The target was a DUF6593 domain-containing protein from Psilocybe.

Target sequence: MYTNPFGSSGPSYGSLPLADNPSFMKFTFDTRRSGILNCNIIGPNTLVYFNVSSSSTITTISRRNGDVYATIEWTRHPIMQIYGETGRQLTAEWIRLSPDRIQRMVTIRGRNFFWIPRGSRICLYGDDDETSGLSGEIAHISRADREVALHISLLAFNTGFLDTCVLATVLFMSGRNID

Starting minibinder sequence: MSDSSATFADYLEDSVELFLSQGPSKERIRAFVEKNEQRLAVLAKLSDPRSRAAYKLGRKILDRFIAKVKS

Co-folded model of the target and the binder:
């Protein structure tokens, strides 16, 4: 396993962000019992919003109501699908590593978004188009005190980006090759 | 649009019900209201249709909660 930006499990850069930002919602991956591939994802109100469940070959992510919305097939070159959003495709094609390996790009509904490691975080940025309302940092993933957390902006939450961010978090924090 | 249909208003409705069931102190109620007022203020500045709808519904939910906890 050697995904360059994510080969190490621990944060090694910078300090954690300061306290609660009202523009963001925190979703916590309860990895204590069985790691990220078998965990509940808990919202800021302490309710379980998602469940991640895995066999040896497949990971499923389901919503509160039990409906599976995404799958990851752990073949040599893993395959992902987000039901209603993508077809089956390679994870490497969905969350594309840049040639210099410093970032990954995802295209969502025709717009490009960039995951970039920054200190102890992996941050999601929208493109520079101010007209989208999704410019700047729209989410970030952090690991502290043996927890994985996804912070997502209220705008990104309300415009349907949570599912995508959850899947990306699972992929990045799985410790597995995703290319 | 995606199947991911949850909005801040949905989140707030669930949050209010859970929070009330916990029998919170006056201090905790004040903090809960303050935090969610800040979030609604953020939503009020957003122009997309889903955020505007979430603001309108969330505003009603929080106002109802405030009215209920005022004695």
């Amino acid at each position: 396993m050697y995904t360059n930006p994510f080969g190490s499990s621990g944060p090694s850069y910078g300090s954690l962000p300061l306290a609660d930002n009202p523009s963001f919602m925190k979703f916590t991956f309860d990895t204590r019992r069985s790691g990220i591939l078998n965990c509940n994802i808990i919202g800021p109100n302490t309710l379980v919003y998602f469940n991640v469940s895995s066999s040896s070959t497949i990971t499923t992510i389901s919503r509160r109501n039990g409906d599976v919305y995404a799958t990851i097939e752990w073949t040599r070159h893993p395959i992902m699908q987000i039901y209603g959003e993508t077809g089956r495709q390679l994870t490497a094609e969905w969350i594309r590593l840049s040639p210099d390996r410093i970032q990954r790009m995802v295209t969502i509904r025709g717009r490009n978004f960039f995951w970039i490691p920054r200190g102890s975080r992996i941050c999601l940025y929208g493109d520079d188009d101010e007209t989208s309302g999704l410019s700047g940092e729209i989410a970030h993933i952090s690991r502290a005190d043996r927890e994985v957390a996804l912070h997502i902006s209220l705008l990104a939450f309300n415009t349907g980006f949570l599912d995508t961010c959850v899947l990306a978090t699972v992929l990045f924090m799985s410790g597995r090759n995703i290319d | 649009m995606s199947d991911s249909s949850a909005t801040f208003a949905d989140y707030l409705e669930d949050s209010v019900e859970l929070f009330l069931s916990q029998g919170p102190s006056k201090e905790r109620i004040r903090a809960f209201v303050e935090k969610n007022e800040q979030r609604l203020a953020v939503l009020a500045k957003l122009s997309d249709p889903r955020s505007r709808a979430a603001y309108k519904l969330g505003r009603k939910i929080l106002d109802r909660f405030i009215a209920k906890v005022k004695s």

Nothing was tested at the bench, and every structure and outcome described here is a computed prediction.

The first trial changed the binder's Phe8 to Tyr, Leu18 to Asp and Ala54 to Gly, a combination predicted to be damaging. In helix 1, Tyr8 kept the phenylalanine's contact with target Leu154 and its backbone hydrogen bond to target Asn158, but lost target Met25. The added hydroxyl may have suited that nonpolar surface poorly, although glycine could also have loosened helix 3. Asp18 still lay against target Leu47. The starting sequence remained the working design.

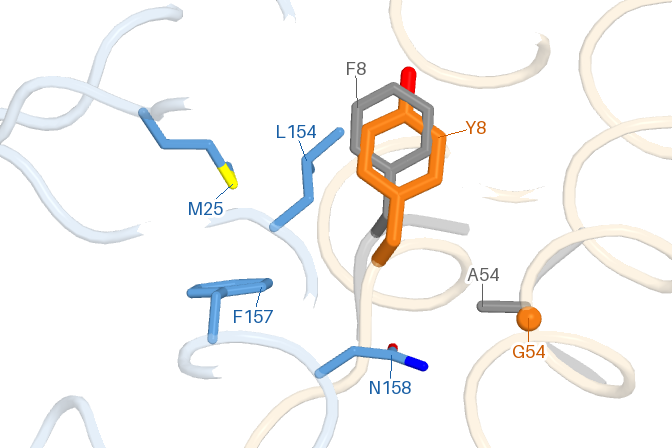
Phe8 to Tyr and Ala54 to Gly, with old side chains in gray, new ones in orange, and target Met25, Leu154, Phe157 and Asn158 in blue. In every panel, a dashed line is a polar contact in that particular model; the text follows the consensus of the predictions, so the two can differ.

Changing Ser15 to Gly alone was predicted to be severely damaging. This helix 1 serine had formed a hydrogen bond with target Asn45, and without it the binder could not be placed reliably. Glycine lacks the hydroxyl and favors helices poorly, and either property could have mattered.

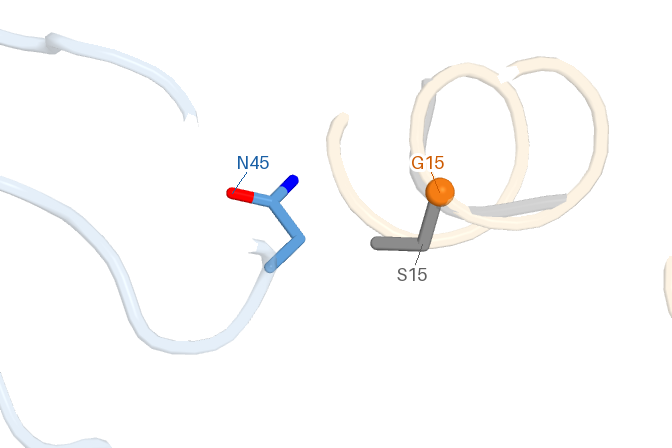
Ser15 to Gly beside target Asn45, with the variant laid onto the earlier design's pose.

Tyr11 to His, Leu46 to Lys and Arg50 to Tyr were together predicted to be highly damaging, and gave no dependable binding arrangement. Tyr11 had rested against the target's Met25, Pro44 and Asn45, loop residue Leu46 had met target Leu155, and Arg50 in helix 3 had hydrogen-bonded to the backbone of target Asn158. With all three disturbed, blame could not be assigned.

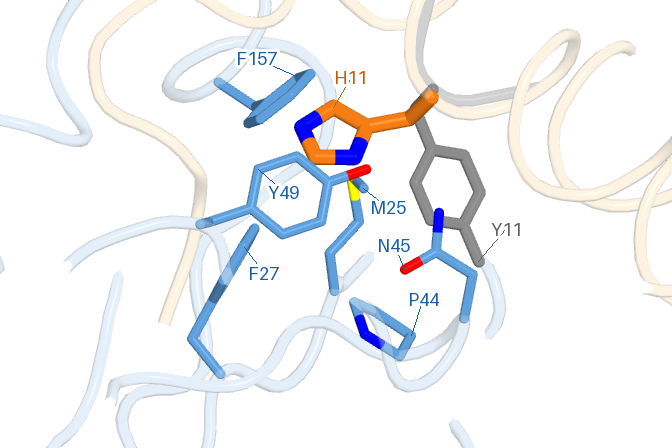
Tyr11 to His near target Met25, Pro44 and Asn45, superimposed on the earlier pose.

The single substitution Tyr11 to Met was predicted to be tolerated, with essentially no change. Methionine retained the target's Met25 and Pro44, gave up Asn45, and reached Phe27, Tyr49 and Phe157. A long, flexible, nonpolar side chain apparently could stand in for the ring here. With nothing gained, the working design kept tyrosine.

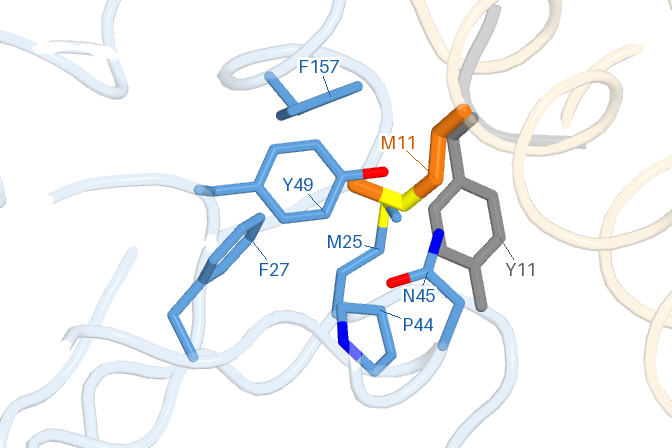
Tyr11 to Met among target Met25, Phe27, Pro44, Tyr49 and Phe157.

Arg39 to Trp, in helix 2, was predicted to be advantageous. Arginine had lain against the target's Pro22 and Leu154. Tryptophan kept Leu154, added Met25 and Pro44, and hydrogen-bonded to the backbone of target Phe24. Its broad ring probably covered this nonpolar patch better than a charged chain could. The binder's Tyr11 also left target Asn45, gaining target Phe27 and Gly43 and a hydrogen bond to the Pro44 backbone. This variant became the working design.

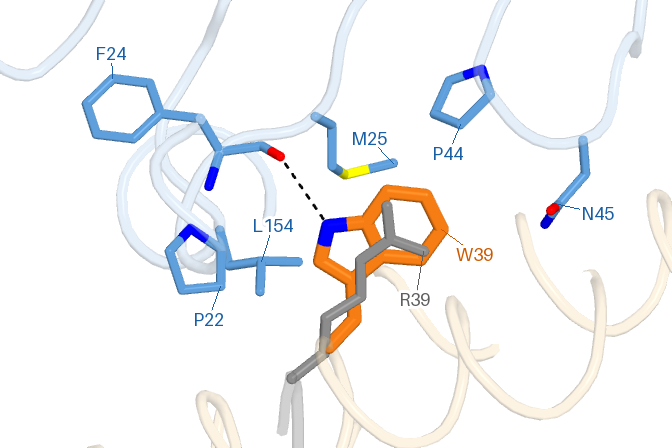
Arg39 to Trp with target Pro22, Phe24, Met25, Pro44 and Leu154.

The next trial combined Leu12 to Gly, Ser15 to Phe and Asp48 to Asn, and was predicted to be very damaging. The complex could no longer be modelled with confidence. Ser15 had sat against target Asn45, with Leu12 just reaching it, while Asp48 had met target Leu155 from a loop. A bulky ring replacing serine was a plausible cause, though not an isolated one.

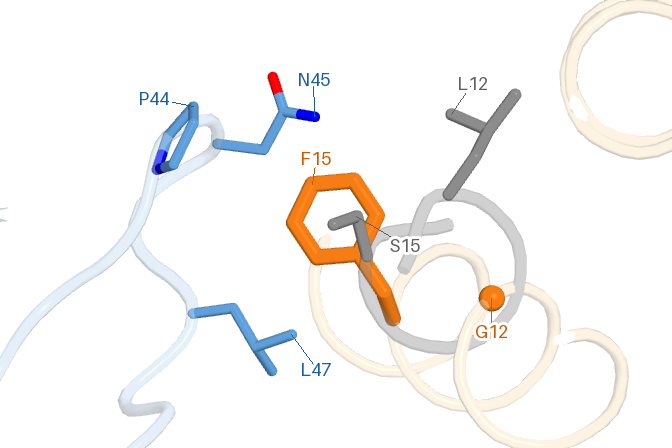
Ser15 to Phe and Leu12 to Gly near target Pro44, Asn45 and Leu47, overlaid on the earlier pose.

On its own, Ser51 to Met in helix 3 was predicted to be strongly damaging. A hydrogen bond to target Asn158 gave way to packing against the target's Leu155 and Asn158. Elsewhere, the binder's Tyr11 gained a hydrogen bond to target Asn45, but lost target Gly43 and Leu47 and its bond to the Pro44 backbone. In this setting, the larger side chain may have shifted the whole binder.

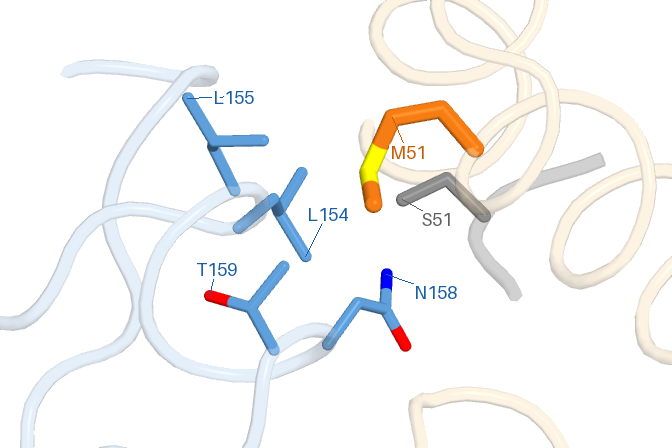
Ser51 to Met beside target Leu154, Leu155, Asn158 and Thr159.

Phe8 to Met, Tyr11 to His, Leu18 to Met and Ser51 to Thr made a set predicted to be heavily damaging. Met8 kept the backbone hydrogen bond but lost the target's Met25 and Leu154. His11 hydrogen-bonded to target Tyr49, yet no longer reached target Phe27, Gly43, Leu47 or Phe157. Met18 stayed on target Leu47, and Thr51 lacked serine's bond to target Asn158. Reduced nonpolar coverage by helix 1 probably contributed.

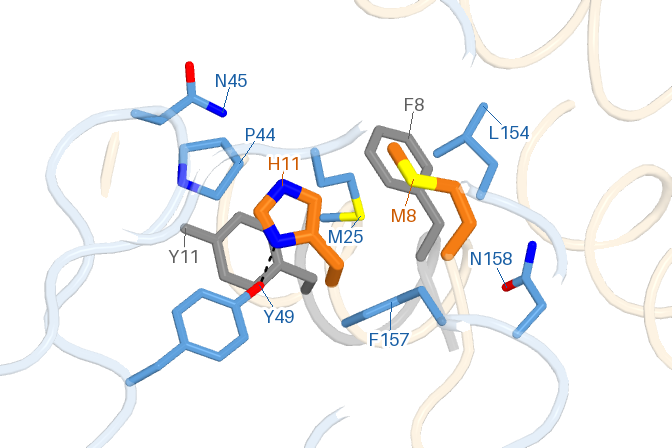
Tyr11 to His and Phe8 to Met with target Met25, Pro44, Tyr49, Leu154 and Asn158.

A trial of Tyr11 to Leu, Asn36 to Leu and Ser51 to Thr was predicted to be severely damaging. Leu11 held only the target's Met25, Tyr49 and Phe157, and the binder's Phe8 lost its packing too. Hydrogen bonds from Asn36, in helix 2, to target Asn45 and from Ser51 to target Asn158 also disappeared. Branched leucine may have lacked the reach of tyrosine or methionine, but the polar losses could equally have mattered.

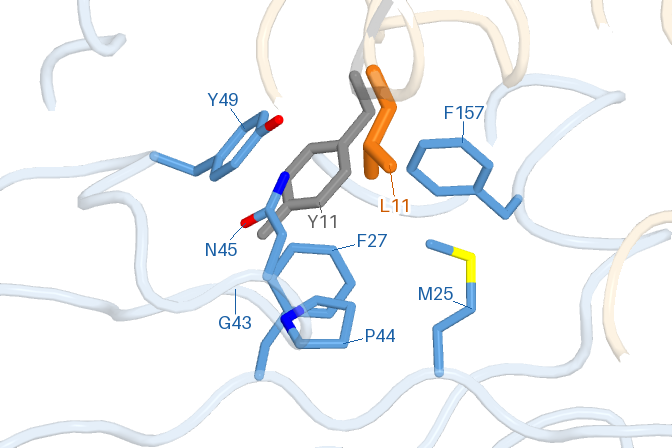
Tyr11 to Leu among target Met25, Phe27, Pro44, Tyr49 and Phe157.

Gln22 to Ser, Leu43 to Arg and Ala54 to Glu were jointly predicted to be very damaging, leaving the binder's position uncertain. Gln22 and Ala54 had only grazed the target's Thr46 and Asn158, respectively, whereas Leu43 in helix 2 had rested against target Leu154. Burying a charge beside a leucine is usually costly, which made Arg43 the likeliest suspect.

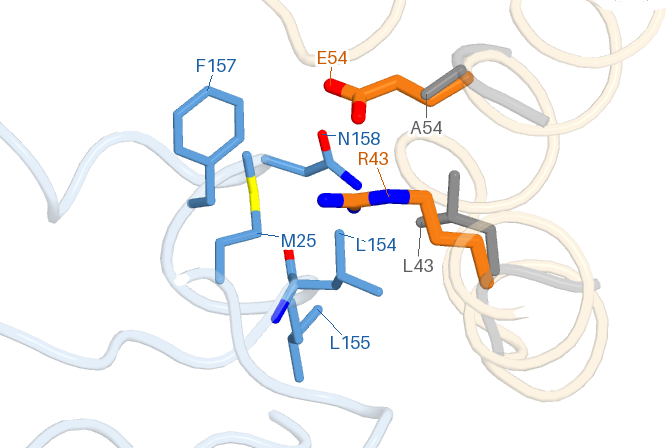
Leu43 to Arg and Ala54 to Glu near target Leu154 and Asn158, superimposed on the earlier pose.

Ser15 to Ile, made alone, was predicted to be highly damaging. Isoleucine met target Leu47 instead of Asn45, and the binder's Tyr11 lost target Phe27, Gly43 and its hydrogen bond to the Pro44 backbone. Taken with the glycine and phenylalanine variants, this suggested that position 15 needed a small, polar side chain.

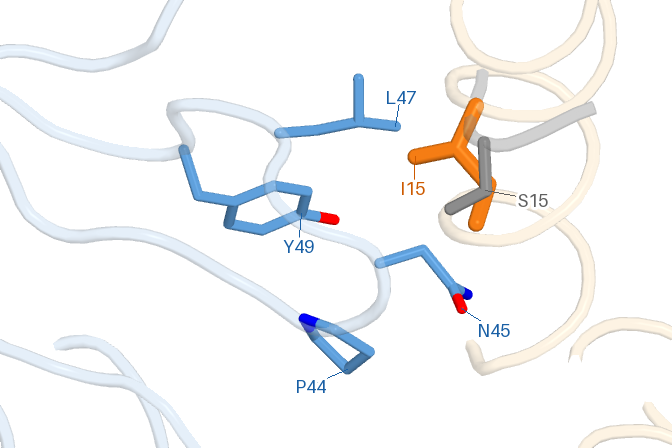
Ser15 to Ile beside target Pro44, Asn45, Leu47 and Tyr49.

The combination of Met1 to Val, Ala6 to Pro, Phe32 to His and Asn36 to Gln was predicted to be damaging. In the N-terminal loop, Val1 brushed the target's Gly84 and Glu85, and Pro6 settled against target Phe157. In helix 2, however, both new residues let go of target Asn45, which Phe32 had covered and Asn36 had hydrogen-bonded. The binder's Tyr11 slid toward Asn45, losing its bond to target Pro44. The pair in helix 2 may have helped to position the binder.

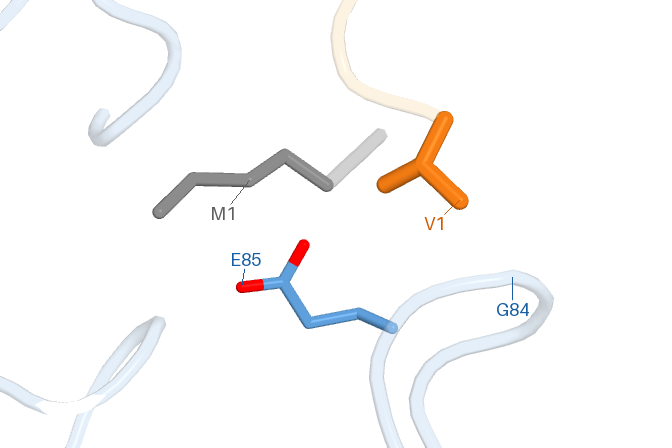
Met1 to Val near target Gly84 and Glu85, with the old binder laid onto the new pose.

Ser5 to Arg, Thr7 to Asn, Asp14 to Gly and Leu46 to Ala were predicted to be strongly damaging as a group. Arg5 reached target Gly160 but came close to target Arg109, a probable source of repulsion. Asn7, like threonine, only skimmed the target's Phe157 and Asn158. Gly14 may have weakened helix 1, whose Phe8 and Tyr11 both lost packing, and Ala46 scarcely reached target Leu155.

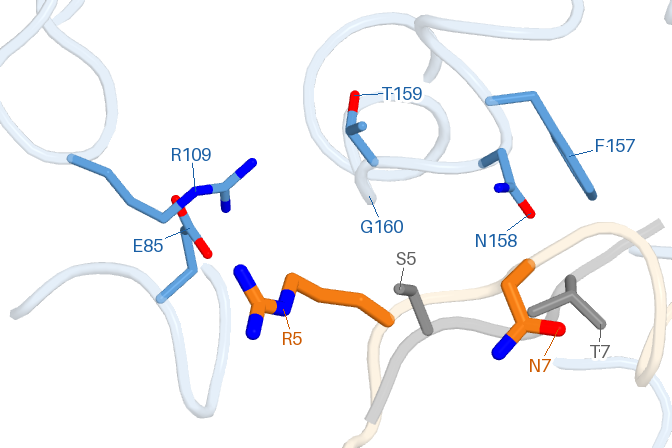
Ser5 to Arg and Thr7 to Asn with target Arg109, Phe157, Asn158 and Gly160.

Another trial brought together Met1 to Leu, Ala6 to Val, Tyr11 to Glu and Leu12 to Val. It was predicted to be severely damaging, and no trustworthy complex emerged. Positions 1, 6 and 12 had made little or no contact, so suspicion fell on Glu11, which would put a charge among the target's nonpolar Met25, Phe27 and Phe157.

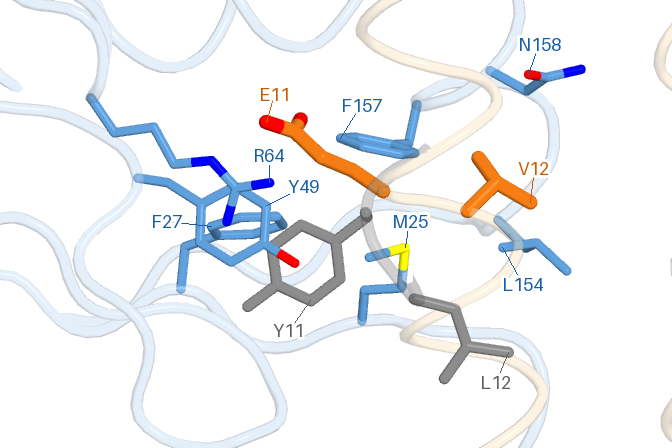
Tyr11 to Glu and Leu12 to Val near target Met25, Phe27, Tyr49 and Phe157.

Ala6 to Pro, Leu18 to Asp, Phe19 to Leu and Ser51 to Met were together predicted to be advantageous. Pro6 touched the target only lightly, Asp18 stayed against target Leu47, and Leu19 made no lasting contact. Met51 again traded a hydrogen bond for packing against the target's Leu155 and Asn158, but this time the binder's Tyr11 kept its contacts. The contacts did not explain the gain. Pro6, Asp18 and Met51 had each appeared in variants that fared worse, so their effects seemed to depend on context. All four substitutions entered the working design.

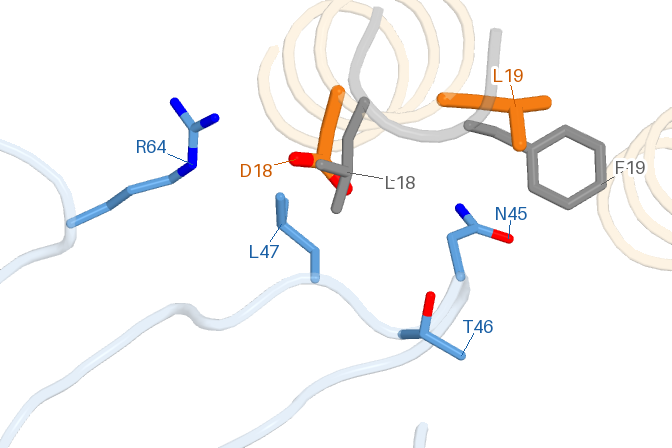
Leu18 to Asp and Phe19 to Leu near target Asn45, Thr46, Leu47 and Arg64.

Changing Phe32 to Trp, Leu43 to Val, Arg50 to Lys and Met51 to Arg was predicted to be heavily damaging, with no reliable placement of the binder. The original residues had met the target's Asn45, Leu154, Thr159 and Leu155, respectively. Shortening Leu43 and placing a charge at position 51 could both have spoiled packing against the target's adjacent leucines.

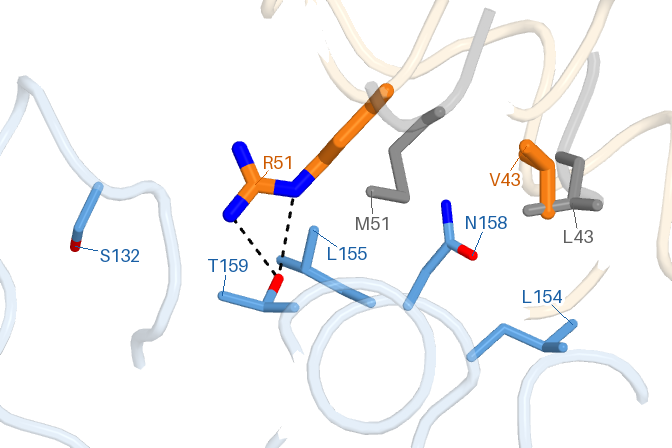
Met51 to Arg and Leu43 to Val beside target Leu154, Leu155, Asn158 and Thr159.

Pro6 to Lys, Asp14 to Gly and Leu43 to Ile formed a trial predicted to be damaging. Ile43 preserved the contact with target Leu154, but Lys6 approached the like charge of target Arg63, and Gly14 lost light contacts with target Leu47 and Tyr49. The binder's Tyr11 parted from target Phe27, Gly43 and Leu47. New hydrogen bonds from the binder's Arg28 and Trp39 apparently did not compensate.

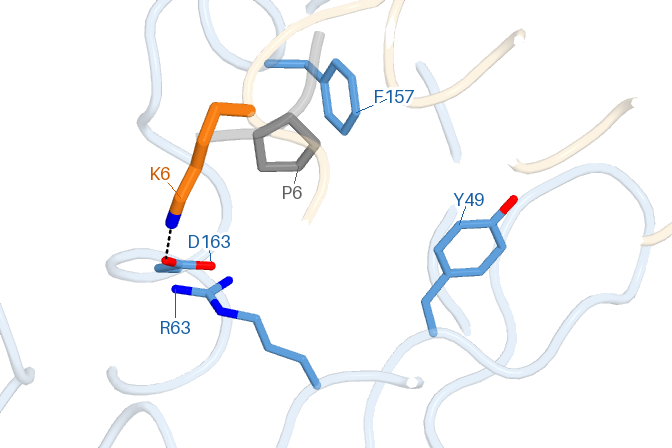
Pro6 to Lys with target Tyr49, Arg63, Phe157 and Asp163.

Thr7 to Pro, Val33 to Ile and Leu46 to Ser were predicted to be advantageous in combination. Where threonine had only skimmed the target's Phe157 and Asn158, Pro7 nestled against both, and the binder's Phe8 gained Phe157 as well. Proline fits well at the start of a helix and may have stiffened this end of helix 1. Positions 33 and 46 made no persistent target contact before or after, but indirect contributions could not be excluded. All three were carried forward.

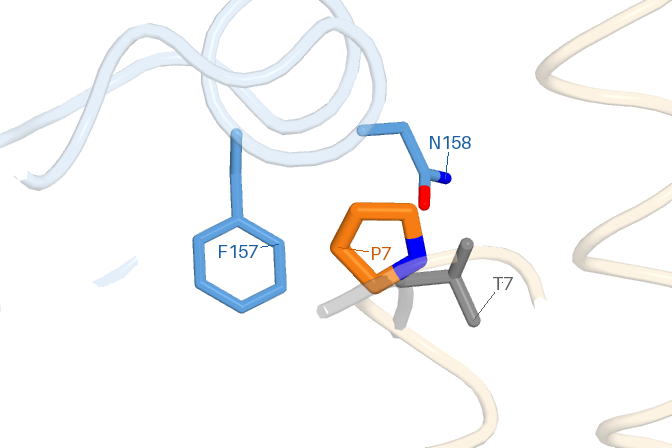
Thr7 to Pro beside target Phe157 and Asn158.

This working design was the best overall, predicted to be far better than the start and to form a well-defined interface. It carried Pro6, Pro7, Asp18, Leu19, Ile33, Trp39, Ser46 and Met51.

Final sequence: MSDSSPPFADYLEDSVEDLLSQGPSKERIRAFIEKNEQWLAVLAKSSDPRMRAAYKLGRKILDRFIAKVKS

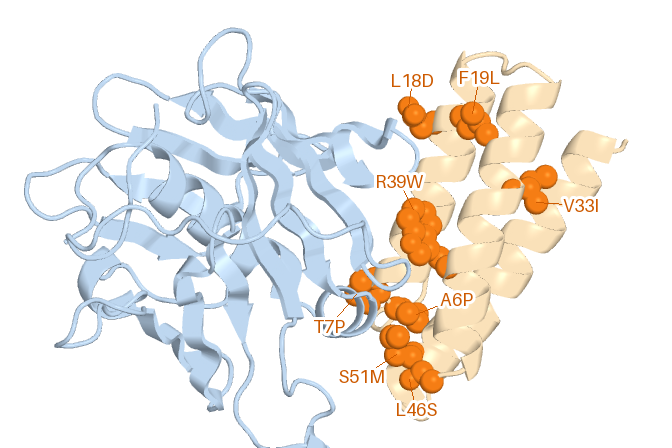
The final complex, with the target in pale blue, the binder in pale orange and side chains differing from the start as orange spheres.

The predictions favored large, mostly nonpolar side chains over the target's Met25, Phe27, Pro44, Leu154 and Phe157. The binder's Phe8, Tyr11 and Trp39 supplied these, and Trp39 was the only gain traced to a single substitution. Methionine was an acceptable alternative at position 11 in the starting design. The binder's Val42, Leu43 and Met51 extended the cover over target Leu154 and Leu155, although Met51 was favorable only alongside other changes, and Pro7 fitted against target Phe157. Around target Asn45, the predictions favored keeping the binder's small, polar Ser15, its hydrogen-bonding Asn36 and its aromatic Phe32.

The clearest things to avoid were glycine or a bulky nonpolar residue at binder position 15. On the less certain evidence of combined substitutions, the predictions also disfavored glycine within the helices, charges at positions 11, 43 and 51, and positive residues at positions 5 and 6, near the target's Arg109 and Arg63.